The target was a DUF1364 domain-containing protein, or possibly one domain of it: MSAPKMTKARKLAKGQPCMIRIPGICNGNPETTVLAHYRLAGYSGTGMKPPDEMGAWACSACHDVVDGRVRPKYSWISGGDGSLLSSDRFSSGAIKLMHAEGVMRTQQAIREMGR

The starting binder was a 79-residue minibinder: QFHSIGKAIYRFLRHFDEVEVNGRRFREDLRRLNRLYEEGREEEYYRLATEIFSRLFERYGLGSEEAEEKARRIMRSLR

In silico complex, binder last:
Amino acid sequence: MSAPKMTKARKLAKGQPCMIRIPGICNGNPETTVLAHYRLAGYSGTGMKPPDEMGAWACSACHDVVDGRVRPKYSWISGGDGSLLSSDRFSSGAIKLMHAEGVMRTQQAIREMGR
Amino acid sequence: QFHSIGKAIYRFLRHFDEVEVNGRRFREDLRRLNRLYEEGREEEYYRLATEIFSRLFERYGLGSEEAEEKARRIMRSLR
């Protein structure tokens, strides 16, 4: 495959509400929404691609998190030296669950649109 | 390959193991699915996985016929 194709499902995502809605991260801007494919462990490693039906409408902020480019963090001070440490606000499992639920909500919303 | 694809499907579906449909949690169905995987019973595995996906779509508001069709489409695409 040379370049990603703009399928009907991928085109449909523009202007739609985010279905992942990570608390404190989601920007709620439908102009940024794309189809964010759920990553199937072991499946992607075989070179196979997940189908569009396994995608969730995701705003740019949620998309970056579920793709692993950004980790939602808390900042806090530790050690008494004034340095800040951070920890993940949500576990990897919690993020994956939100993504998977987003897939289901997206398919329901597409059905409501008469597709 | 069934080994990789079956594992990936199971990992997706187990997110919903506490979800209830008709008063039953998916956990029992997922235990059965895992047994089929371990026993290498591929066609039975895909048939049950399709049923679980279909019920999951129904839980999220699709009608039964549409849920079944969508589940079959996804499974065909993943296989």

Much of the site lay along a target helix that presented L97, A100 and M104 among the polar side chains of K96, E101, R105, Q107, Q108 and R111. Beside it was a patch made mostly of loops, including the target's Y38, L40, Y43, P51, E53 and M54. The binder met this surface with helices 1, 3 and 4 and the loop between the last two. Every structure and binding outcome here came from a prediction, and none was measured.

The starting binder served as the first running best. The first change was L56H, at a helix 3 leucine that rested on the target's M104. The predicted verdict was a large loss. The variant could not be placed reliably on the target, but a polar imidazole was probably a poor substitute for leucine beside a nonpolar methionine.

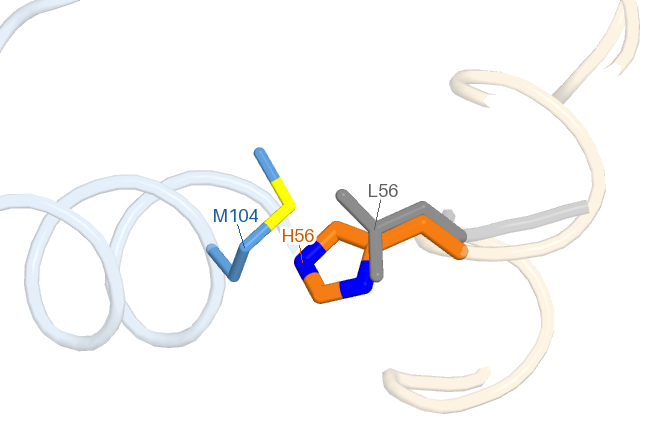
L56H is overlaid on the earlier pose near target M104, with the old side chain gray, the new one orange and the target blue. Here and below, any dashes link polar atoms that lie close in one sampled model; some don't hold up in repeat predictions, and the text doesn't count them.

G61V/L78W changed a loop glycine that grazed the target's Q108 and a helix 4 leucine that lay against its Y43 and P51. With this pair, computed binding came out far weaker than for the running best. No dependable structure emerged. Valine may have strained the loop, or tryptophan may have been too bulky.

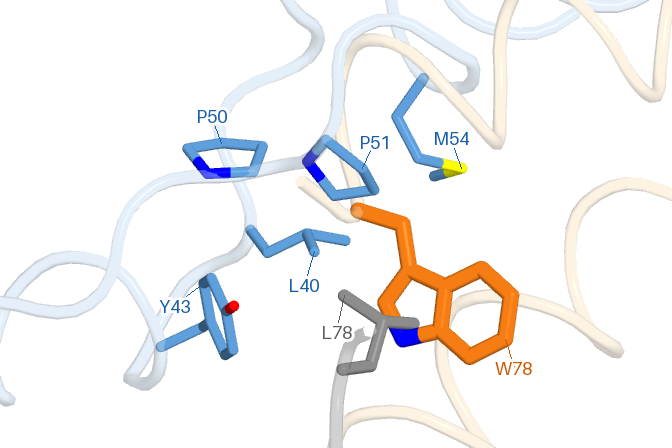
L78W is overlaid on the earlier pose among target L40, Y43, P50, P51 and M54.

F12V shortened a helix 1 residue that touched the target's Y38, M54, A100 and M104. Edited this way, the binder was expected to bind far less strongly. Its new contacts were uncertain, but valine likely could not span the target's loops and helix as the ring had.

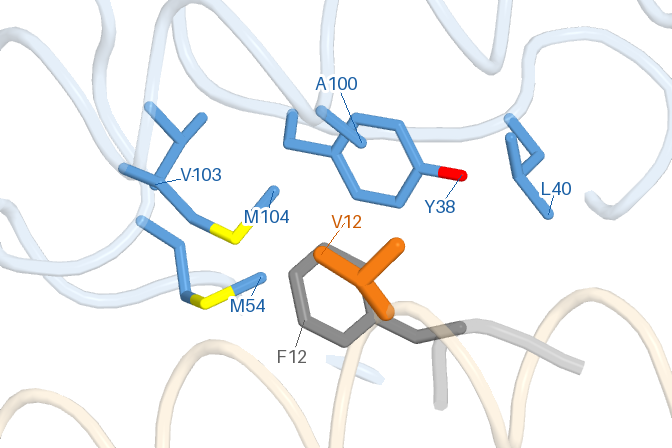
F12V is shown with target Y38, L40, M54, A100, V103 and M104.

L56F/F57I altered two neighbours in helix 3. Both had touched the target's M104, and F57 also reached its Q107. Predicted affinity worsened greatly, leaving no trustworthy pose. Both positions stayed hydrophobic, which suggested that side-chain shape mattered too.

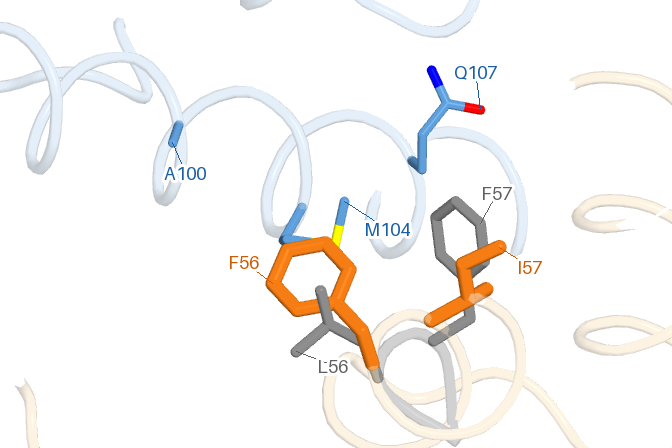
L56F/F57I is overlaid on the earlier pose beside target A100, M104 and Q107.

I74Y replaced a helix 4 isoleucine that sat against the target's E53 and M54. Carrying it, the binder formed a weaker modelled interaction than the running best. The tyrosine's contacts could not be established, though its long, rigid ring may have crowded the target loop.

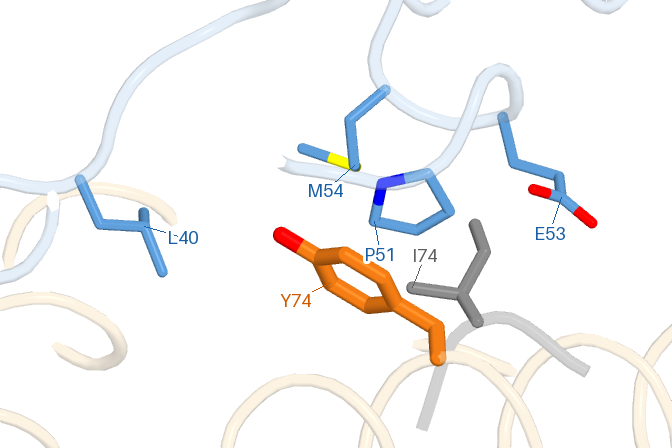
I74Y is shown with target L40, P51, E53 and M54.

D29E/Y60Q involved a helix 2 aspartate with no consistent target contact and a helix 3 tyrosine that leaned on the target's M104 and R105. For predicted binding, the pair was very harmful. No clear binding mode remained. Loss of the aromatic ring seemed the likelier cause, although neither change was tried alone.

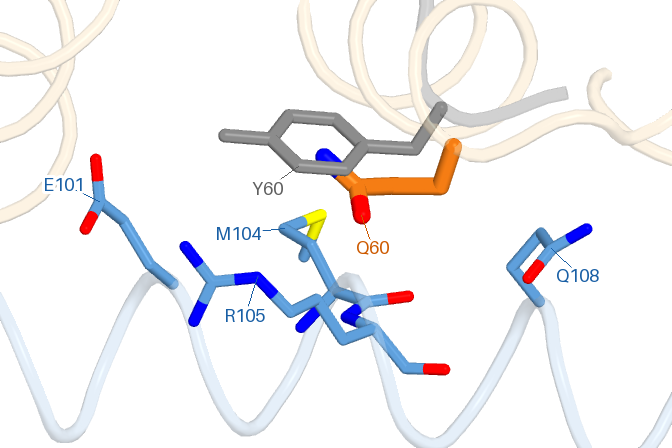
Y60Q is overlaid on the earlier pose near target E101, M104, R105 and Q108.

F16L exchanged a helix 1 ring that covered the target's A100, E101 and M104. The computed verdict was a loss. Leucine could not be located with confidence, but it presumably covered less of the target helix.

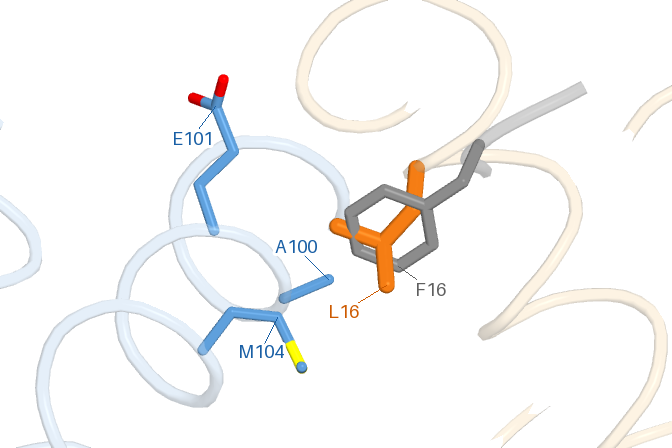
F16L is shown with target A100, E101 and M104.

H15F/F57Q changed a helix 1 histidine that hydrogen-bonded to the target's Y38 and touched its K96, L97 and A100, along with the phenylalanine on its M104 and Q107. With both, predicted binding came out far weaker than for the running best, and the pose was unresolved. Losing either the hydrogen bond at position 15 or the nonpolar ring at 57 could have been responsible.

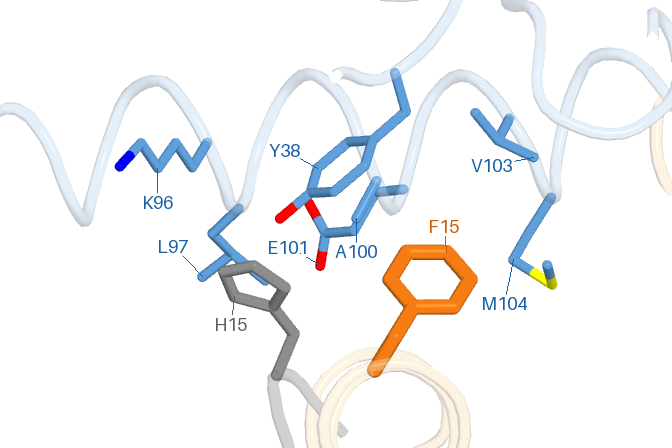
H15F is overlaid on the earlier pose among target residues including Y38, K96, L97 and A100.

F12L/K70Q replaced the ring between the target's Y38, M54, A100 and M104, and a helix 4 lysine that lay along and hydrogen-bonded to its Q107. So edited, the binder was expected to hold the target far less strongly. No reliable complex was obtained. The F12V result cast suspicion on position 12, but K70Q may have contributed.

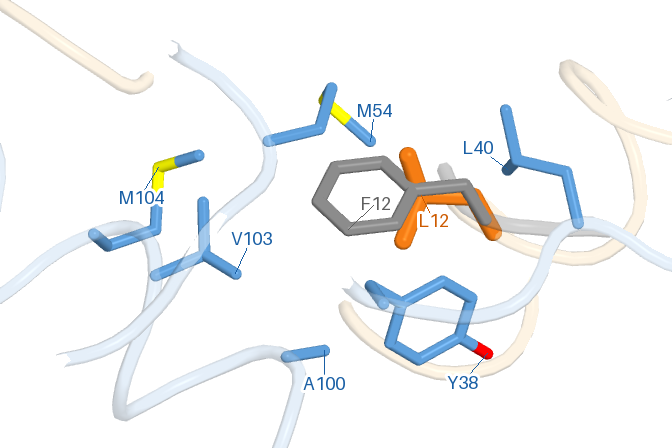
F12L is overlaid on the earlier pose among target Y38, L40, M54, A100, V103 and M104.

F16V/L62Q altered the ring over the target's A100, E101 and M104, and a loop leucine that touched its Q108. Computed affinity worsened, and the new contacts were unclear. As with F16L, a smaller residue at 16 may have reduced packing, though the effect of the glutamine could not be separated.

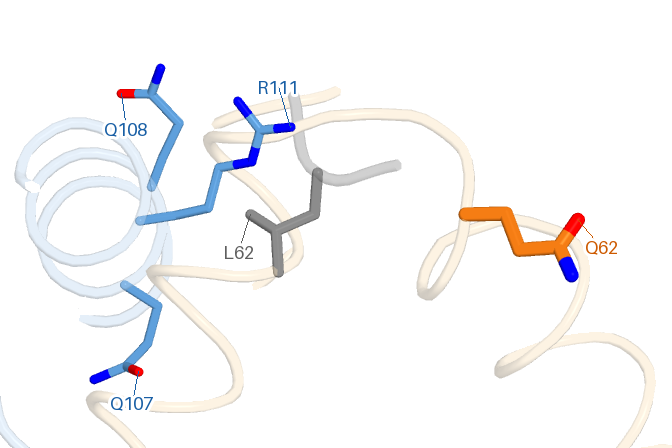
L62Q is overlaid on the earlier pose near target Q107, Q108 and R111.

F57Q/L78I changed the phenylalanine on the target's M104 and Q107 and the leucine on its Y43 and P51. Carrying these, the binder formed a far weaker predicted interaction than the running best, with no settled pose. Both variants containing F57Q had now fared badly, pointing to that change without isolating it.

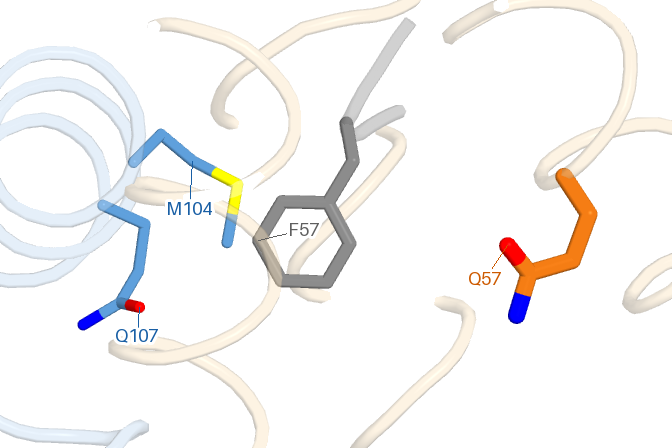
F57Q is overlaid on the earlier pose beside target M104 and Q107.

F57V changed only that helix 3 contact with the target's M104 and Q107. For modelled binding, it was very harmful. The geometry was again uncertain, but since valine is also nonpolar, the position probably needed the reach and broad face of phenylalanine.

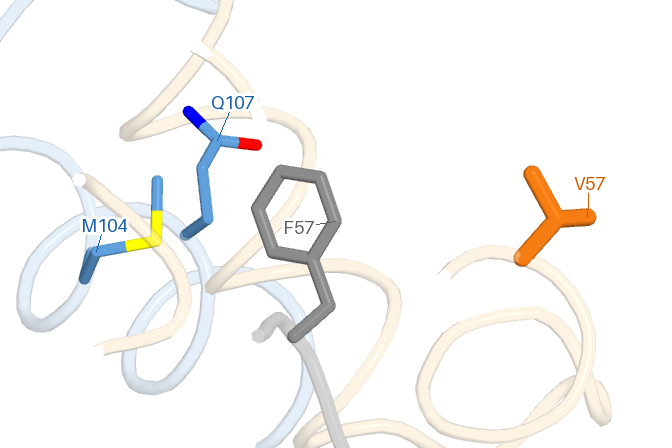
F57V is overlaid on the earlier pose next to target M104 and Q107.

F16Y/L62V added a hydroxyl to the ring on the target's A100, E101 and M104 and shortened the loop residue on its Q108. The predicted verdict was neutral, so the starting binder remained the running best. Y16 still touched the target's A100 and M104 and hydrogen-bonded to the A100 backbone, while V62 only brushed its Q107 and R111. Elsewhere, the binder's Y60 gained a hydrogen bond to target E101, and its I5 lost contact with target M48, among other shifts. The two changes may each have been harmless, or may have offset one another.

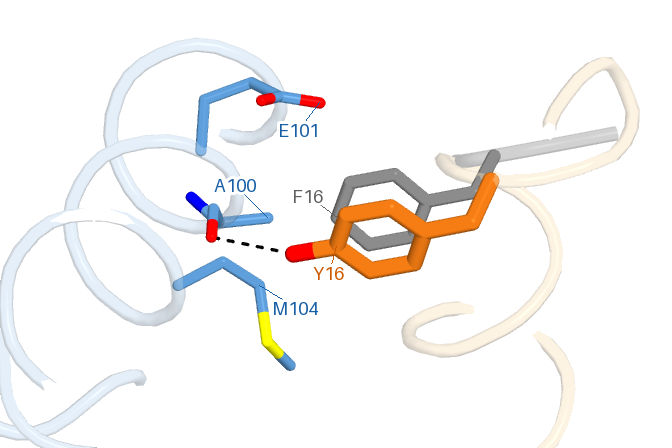
F16Y is shown with target A100, E101 and M104.

N34A/L62V combined a change in helix 2, where the asparagine had no lasting target contact, with the same shortening of the leucine on the target's Q108. With this pair, computed binding came out far stronger, and the variant became the running best. V62 sat against the target's Q107, and its backbone hydrogen-bonded to target R111. The binder's I74 gained contact with target P51, while its I5, H15 and E66 lost packing against target M48, Y38 and R111, respectively.

Valine may have seated the loop better. A34 still made no consistent contact, but alanine favors helices more than asparagine does and may have steadied the fold, so neither change could take sole credit. If valine was the helpful one, F16Y had probably cancelled its benefit in the preceding variant.

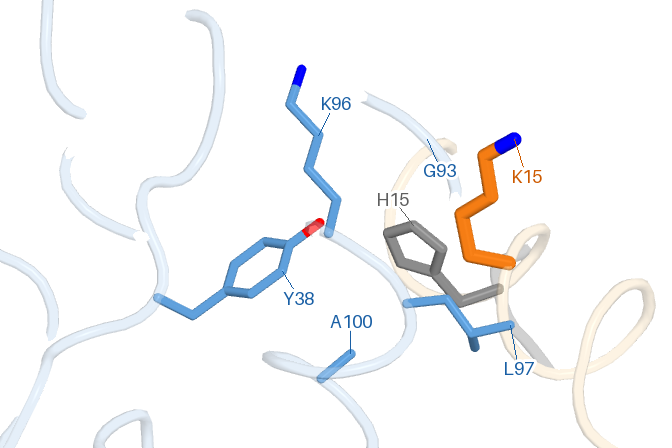
H15K is overlaid on the earlier pose among target Y38, G93, K96, L97 and A100.

One variant had come between F16Y/L62V and N34A/L62V, and so was compared with the starting binder. H15K replaced the histidine that hydrogen-bonded to the target's Y38 and touched its K96, L97 and A100. That binder was expected to bind far less strongly and was not carried forward. No firm pose was available, but lysine may have lost the ring's fit against target Y38 while bringing a positive charge near target K96.

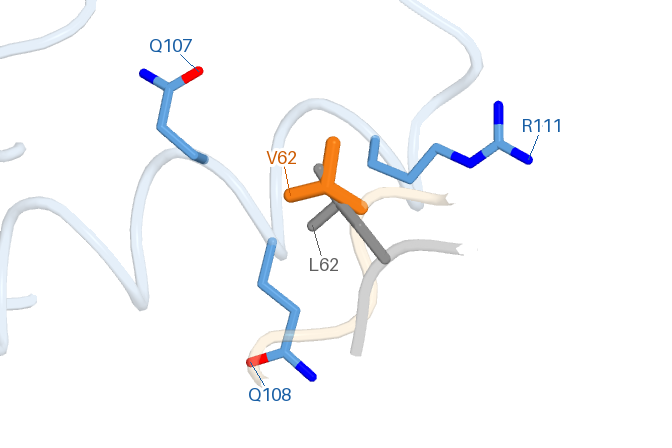
L62V is shown with target Q107, Q108 and R111.

K70L, made on the N34A/L62V background, replaced the helix 4 lysine that hydrogen-bonded to the target's Q107. Predicted affinity improved, and the change was kept. L70 nestled against the target's E53, Q107 and R111. Such polar side chains have nonpolar stems, which leucine likely covered while removing a positive charge near the arginine. The binder's F12, V19 and F53 also gained contacts with target L40, L97 and M104, respectively. Its E66 lost a salt bridge to target R111, and its H15 and V62 lost packing against target A100 and Q107.

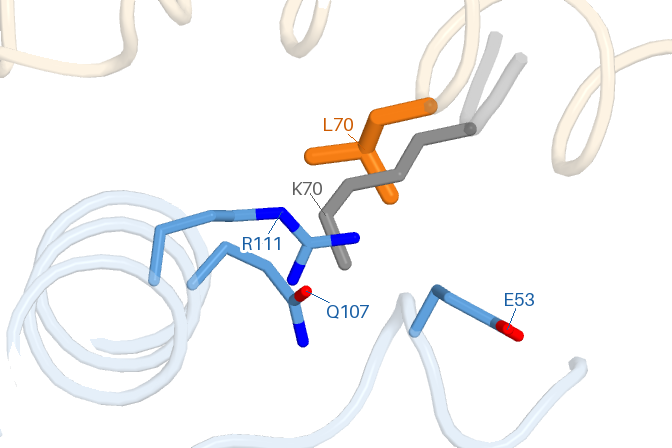
K70L is shown with target E53, Q107 and R111.

The best design overall carried N34A/L62V/K70L, had a confidently modelled interface and was predicted to bind far better than the start: QFHSIGKAIYRFLRHFDEVEVNGRRFREDLRRLARLYEEGREEEYYRLATEIFSRLFERYGVGSEEAEELARRIMRSLR

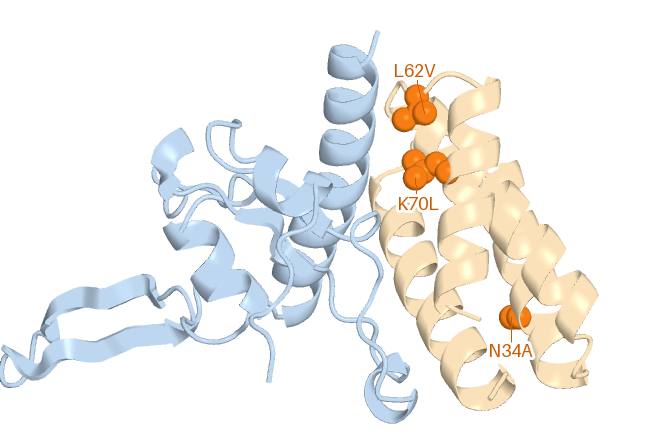
The final complex is shown with the target pale blue, the binder pale orange and the side chains changed by N34A/L62V/K70L as orange spheres.

The predictions favored a closely fitted hydrophobic cluster around the target's M104, supplied by the binder's F12, F16, F53, L56, F57 and Y60. Single changes supported phenylalanine at 12 and 57 most strongly, phenylalanine over leucine at 16, and leucine over histidine at 56. Support for tyrosine at 60 came only from a paired change. Binder position 15 did best as histidine, hydrogen-bonded to target Y38.

Toward the edge, the predictions favored aliphatic side chains on the binder: leucine at 70 among the target's E53, Q107 and R111, and isoleucine at 74 against its E53 and M54. Paired changes also pointed to valine at 62, alongside alanine at 34, and less firmly to leucine at 78. They argued against shrinking the central rings, putting polar groups in place of the hydrophobic contacts with target M104, and introducing lysine at binder position 15 or a bulky ring at 74.